Client: A glutamine on one loop of my target meets both the framework and CDR3 of my nanobody in the starting model. The target is an N-acetyltransferase from Comamonadaceae.

The target sequence is: MREQLRMKRPSYWEMAIWHKNTLCGLVLGKPSQKRTRLYIEGIEGNPAQHPLKGKIIAIALIASEMYADSIGCDQVWLVEPDPLLLDTYKRAGYNLVLPNKLLKRVFRLKSFATKEL

The starting nanobody is: QVQLQESGGGLVQAGGSLRLSCAASEHLSSDYVVGWFRQAPGKEREFVAAIKLSGGTTYYADSVKGRFTISRDNAKRTQYLQMSSLKPEDTAVYYCAAALSDLVVTDSDDYFYWGQGTQVTVSS

Predicted complex (target, then binder):
Amino acid sequence: MREQLRMKRPSYWEMAIWHKNTLCGLVLGKPSQKRTRLYIEGIEGNPAQHPLKGKIIAIALIASEMYADSIGCDQVWLVEPDPLLLDTYKRAGYNLVLPNKLLKRVFRLKSFATKEL
Amino acid sequence: QVQLQESGGGLVQAGGSLRLSCAASEHLSSDYVVGWFRQAPGKEREFVAAIKLSGGTTYYADSVKGRFTISRDNAKRTQYLQMSSLKPEDTAVYYCAAALSDLVVTDSDDYFYWGQGTQVTVSS
């Protein structure tokens, strides 16, 4: 999975989620052309049993938002998310842009809100 | 994940023609728009043309209207940009791109699938 994603998308940002020596999840995305947003095109959990089972989505979203902030994006956009996970994403603060196709979270308000973000 | 591959770029005299092709690695649903952007050295990437896969509606930048024609062969998952009456100012790297059609078709920030680009050089 990780190797195939890298081979098909060499310009993509990739993040691996490990517990000790076990690969538990993988996140694939890239910033938009004008860096207004980070597009997340895949979040994959290891289907085998591991200590982070059930937590991969939350970890992936937090890490993606931290990365997005670090590169100057103020939004994370989930492209074609798994419909079975829509409630999970909504509870994480994601809103629909296009039903079942595109979700986003805006984590900086315009105005003076967070120059330290 | 969708990969886009451009071909057909090259060197051409002013007034000449070229046809660019863009092939997709997977079928794109009718919810997508596919299009072309171009970028000259030191300039921002700019919109050229797009076609919605649902209904085939086309869009053109004012600078290319009447000279460029975008078309699509759904069976081959390939779009084409026929460029005619080429000018030196058309010189750029041309990128194929795809986005959901409900977004702004002229805004490069709304496109999330991109090809690697093909060079078009128009000599005077």

Consultant: That is target Q33, numbering sequentially along each chain instead of by an antibody scheme. Nearby, the target's strands present R37, Y39, V79, L98, K101 and L102. All structures here are predictions, and every judgment of binding is computed from them, not measured.

Client: What about D109F/F112Q in CDR3? Binder D109 hydrogen-bonds to target S32, T36 and the Q33 and K34 backbone, and forms a salt bridge with R37. Binder F112 rests on target Y39 and V79.

Consultant: The pair is computed to be strongly unfavorable, and no reliable pose emerges. Removing both a polar network and an aromatic contact probably costs too much, though their shares can't be separated.

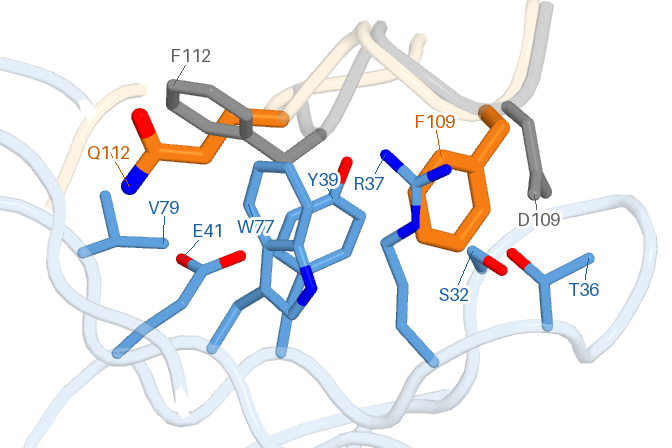
D109F/F112Q overlaid on the earlier pose near target S32, R37, Y39 and V79, with old side chains gray, new ones orange and target residues blue. Throughout, dashed lines are the polar contacts of just the one model drawn; the text follows the consensus of the predictions, so the two can differ.

Client: And V104K/D109N, also in CDR3? Binder V104 has no consistent target contact, while D109 has that polar network.

Consultant: This candidate is computed to be favorable and becomes the current lead. K104 has no lasting contact either. N109 gives up the salt bridge but keeps the loop hydrogen bonds, and its backbone now bonds to target R37 as well as Y39. Elsewhere, binder Y32, L103 and Y113 gain packing on target E80, L98 and E41, respectively. An amide both donates and accepts hydrogen bonds, which may suit this loop, but neither mutation is isolated.

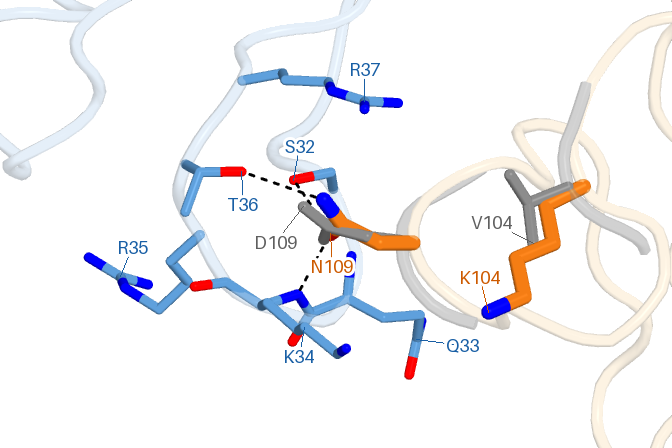
V104K/D109N with the target stretch from S32 to R37.

Client: How does L103Y/F112Y fare on that lead? In CDR3, L103 lies against target L98 and L102, and F112 against target Y39 and V79.

Consultant: It is computed to be unfavorable by a wide margin, with no dependable placement. Both mutations bring hydroxyls to largely nonpolar contacts, and tyrosine also outsizes leucine. Either could be responsible.

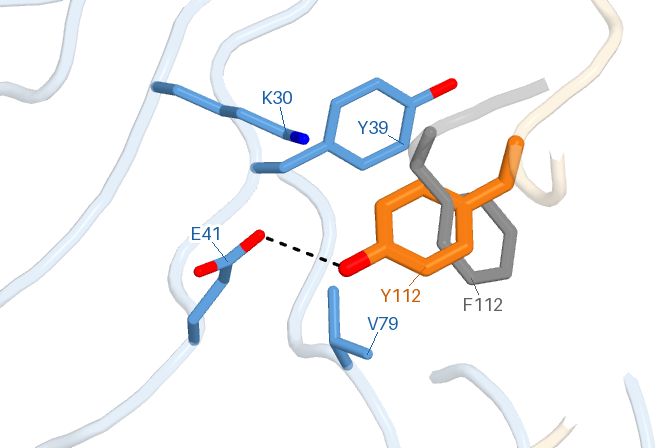
F112Y beside target K30, Y39, E41 and V79.

Client: Consider Y32N/Y113F. Binder Y32, in CDR1, hydrogen-bonds to and leans on target E80, while CDR3's Y113 touches target E41.

Consultant: Together they are computed to be very unfavorable, leaving the pose uncertain. Asparagine may be too short to reach target E80, and phenylalanine removes a hydroxyl near an acid.

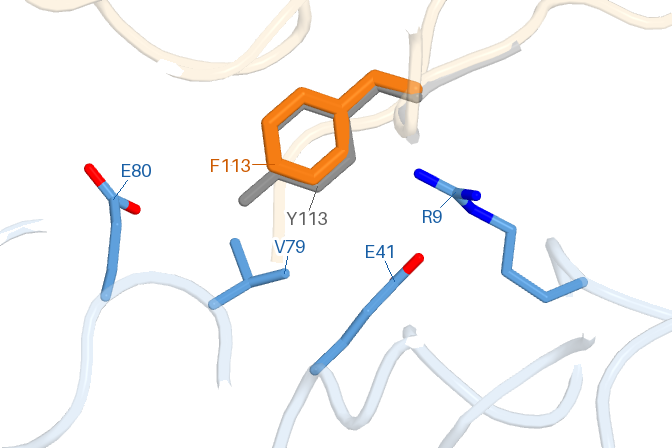
Y113F placed on the earlier pose near target R9, E41, V79 and E80.

Client: What of Y32E/Y111W? Binder Y32 has those E80 contacts, and CDR3's Y111 only grazes target Y39.

Consultant: The change is computed to be sharply unfavorable, and no convincing complex forms. Glutamate could repel target E80, although the bulkier tryptophan may contribute too.

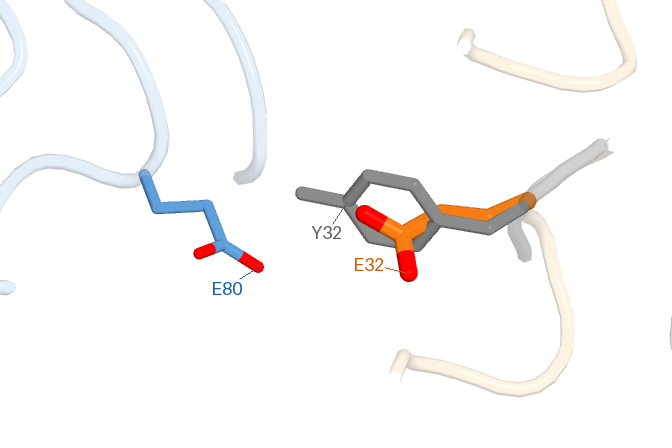
Y32E set on the earlier pose beside target E80.

Client: And L100F alone? This CDR3 leucine sits against target L98, K101 and L102.

Consultant: That mutation is computed to be favorable, so it joins V104K/D109N in the current lead. F100 keeps those partners and also reaches target E80. Binder D102 gains a salt bridge to target K101, and framework R45 gains packing on target Q33. The ring probably covers the leucines and the lysine's hydrocarbon stem more fully.

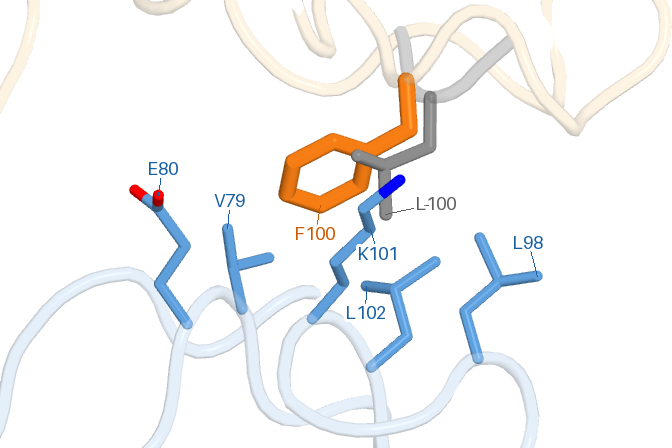
L100F among target V79, E80, L98, K101 and L102.

Client: What happens with D102F? That CDR3 aspartate touches target L98 and pairs with target K101.

Consultant: It is computed to be heavily unfavorable, without a trustworthy pose. Despite the target leucines nearby, this position seems to need a small side chain, a charge partner for the lysine, or both.

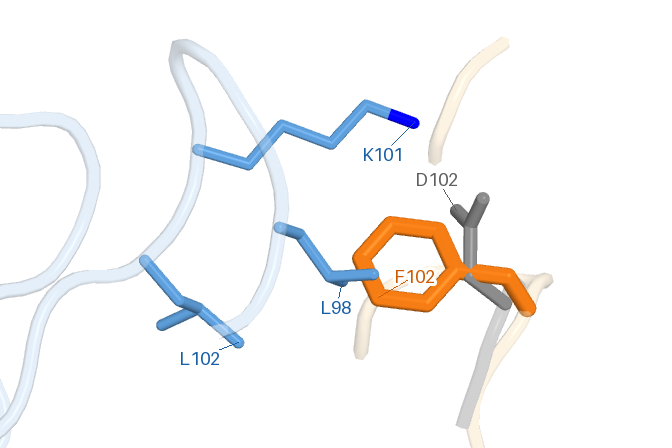
D102F superimposed on the earlier pose near target L98, K101 and L102.

Client: How about S108T/N109Y in CDR3? Binder S108 contacts target Q33, and N109 bonds along the target's S32 to T36 loop.

Consultant: A large loss follows: the pair is computed to be unfavorable, with no settled pose. Tyrosine likely cannot fit where the small amide sits, though threonine's extra methyl may also matter.

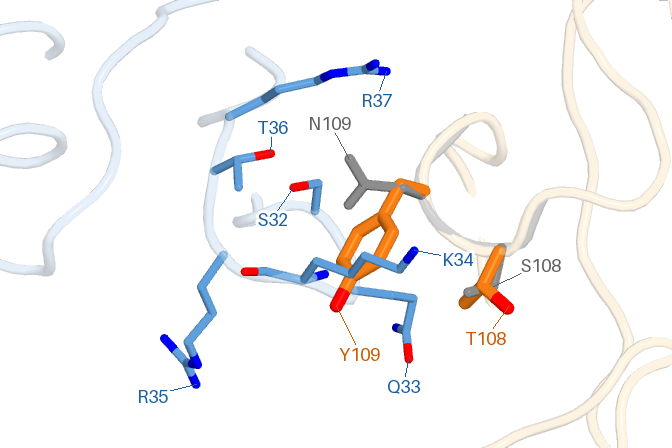
S108T/N109Y laid on the earlier pose along target S32 to R37.

Client: And Y32K/N109Q? Binder Y32 hydrogen-bonds to target E80, and N109 holds the loop.

Consultant: This candidate is computed to be deeply unfavorable and lacks a credible placement. Lysine could in principle pair with target E80, and glutamine keeps the amide, but both change the geometry. Matching chemistry is apparently not enough for at least one of them.

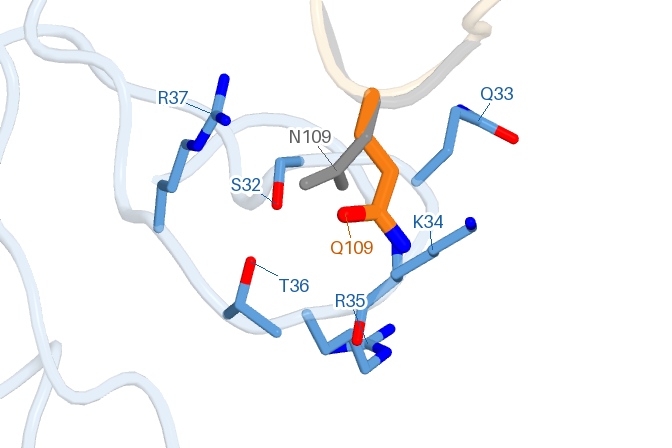
N109Q overlaid on the earlier pose beside target S32 to R37.

Client: What does L103W do? The binder's leucine nestles against target L98 and L102.

Consultant: Tryptophan is computed to be much less favorable. It keeps target L102 and reaches W77 and V97, but leaves L98. Binder Q1 gains a hydrogen bond to the target E41 backbone, while binder D102 loses its salt bridge. The large ring seems to find new partners at the expense of a better arrangement.

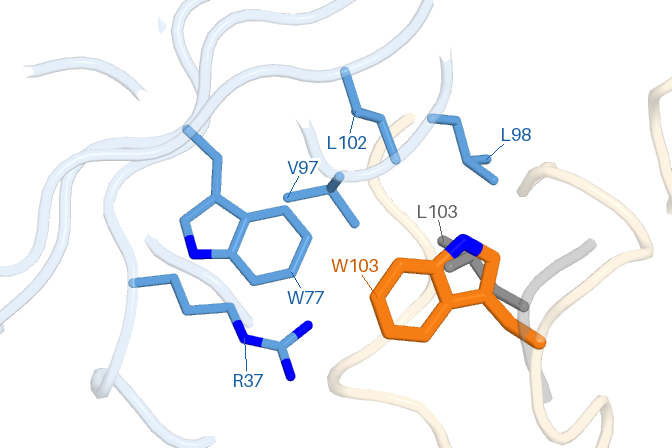
L103W among target W77, V97, L98 and L102.

Client: Take S108E/Y113F. Binder S108 touches target Q33, and Y113 touches target E41.

Consultant: The combination is computed to be unfavorable, though less drastically. Both new residues keep those partners, but the pose shifts and binder R45 stops packing on target Q33. The longer glutamate may disturb that corner, but the contacts don't settle the cause.

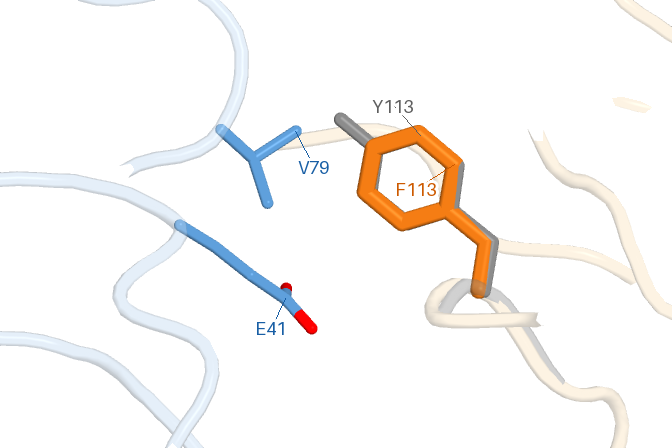
Y113F near target E41 and V79, with the old binder laid onto the new pose.

Client: And N109W by itself, replacing the binder's amide that bonds to target S32, T36 and the loop backbone?

Consultant: It is computed to be severely unfavorable, and the binder finds no reliable position. The indole is probably too large and cannot reproduce those hydrogen bonds.

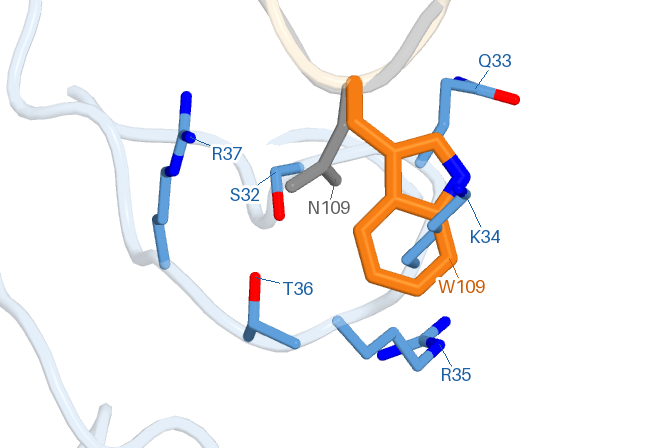
N109W placed on the earlier pose along target S32 to R37.

Client: What about F112T, where the binder's ring lies on target Y39 and V79?

Consultant: With threonine, the result is computed to be highly unfavorable and the pose is unresolved. This single mutation suggests the ring matters in its own right, since a short polar side chain would cover little of that surface.

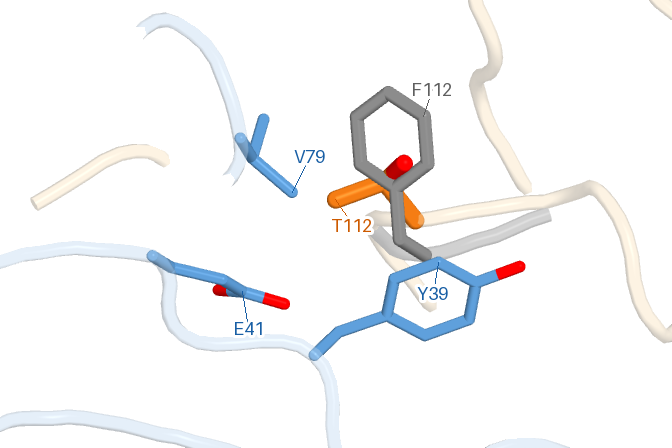
F112T set on the earlier pose near target Y39, E41 and V79.

Client: How does N109G fare, removing the side chain that bonds to the target loop?

Consultant: Glycine is computed to be strongly unfavorable, with no dependable pose. Crowding can't explain this, so the side chain's hydrogen bonds likely matter, and added flexibility may hurt too.

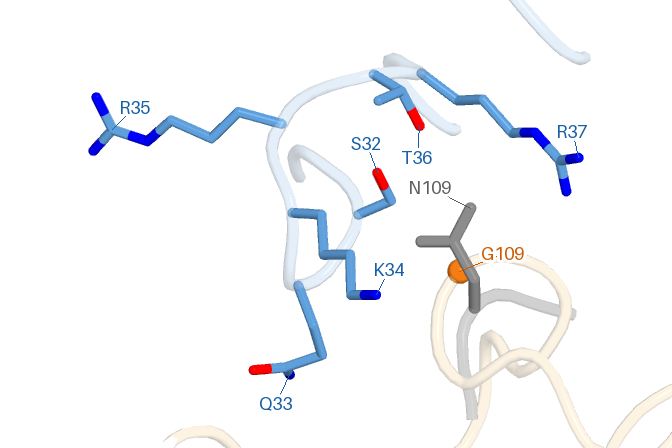
N109G beside target S32 to R37.

Client: And F100W? Binder F100 spans target E80, L98, K101 and L102.

Consultant: The mutation is computed to be plainly unfavorable. W100 touches target V79 and E80 but loses L98, K101 and L102. Phenylalanine appears to fill a space that leucine underfills and tryptophan outgrows.

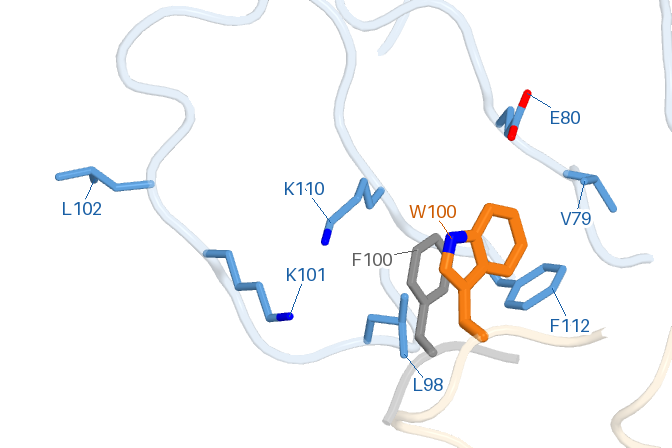
F100W with target V79, E80, L98, K101 and L102.

Client: What of Y111R/F112L? Binder Y111 just brushes target Y39, while F112 covers target Y39 and V79.

Consultant: These are computed to be very unfavorable together, yielding no credible pose. Leucine stays nonpolar but lacks the flat ring, and arginine adds positive charge to a binder facing a lysine-rich site. Either might explain it.

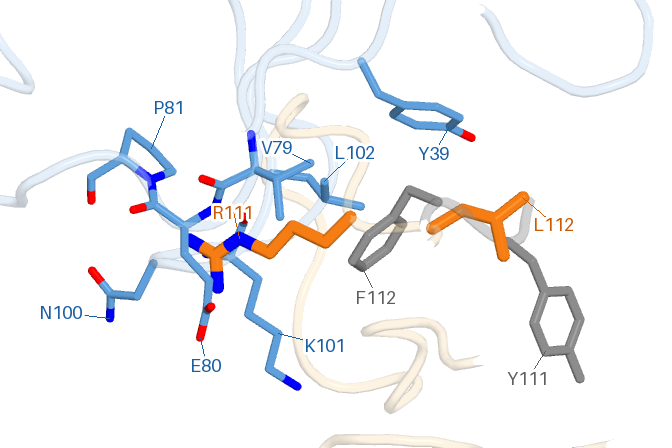
Y111R/F112L overlaid on the earlier pose near target Y39, V79, E80 and K101.

Client: Which design comes out best overall?

Consultant: The one carrying L100F/V104K/D109N. It is computed to be far more favorable than the start, although its predicted interface is only moderately confident.

Its sequence is: QVQLQESGGGLVQAGGSLRLSCAASEHLSSDYVVGWFRQAPGKEREFVAAIKLSGGTTYYADSVKGRFTISRDNAKRTQYLQMSSLKPEDTAVYYCAAAFSDLKVTDSNDYFYWGQGTQVTVSS

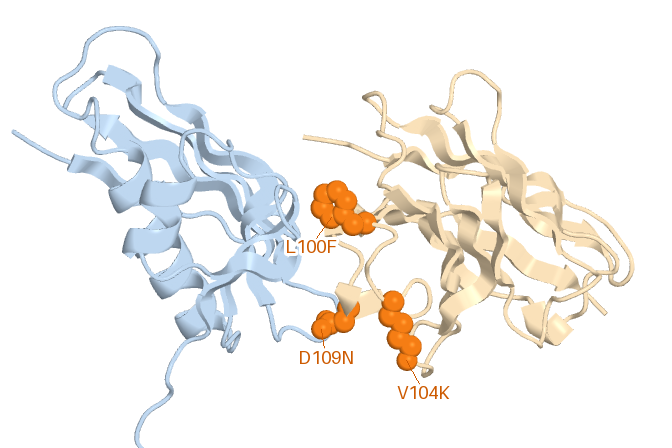
The whole final complex, with the target pale blue, the binder pale orange and the side chains that differ from the start as orange spheres.

Client: So what does this target want from a binder?

Consultant: The predictions favor a CDR3 that combines a polar grip with well-sized nonpolar contacts. Binder position 109 needs a short hydrogen-bonding side chain for the target's S32 to T36 loop, with asparagine in the best design. Phenylalanine at binder 112 suits target Y39 and V79. Phenylalanine at binder 100 and leucine at 103 cover target L98 and L102, while binder D102 pairs with target K101.

Binder Y32, S108, Y111 and Y113 look worth keeping, though they change only alongside other mutations, and K104's contribution is unknown. The predictions disfavor tryptophan at binder 100, 103 or 109, glycine at 109, phenylalanine at 102 and threonine at 112.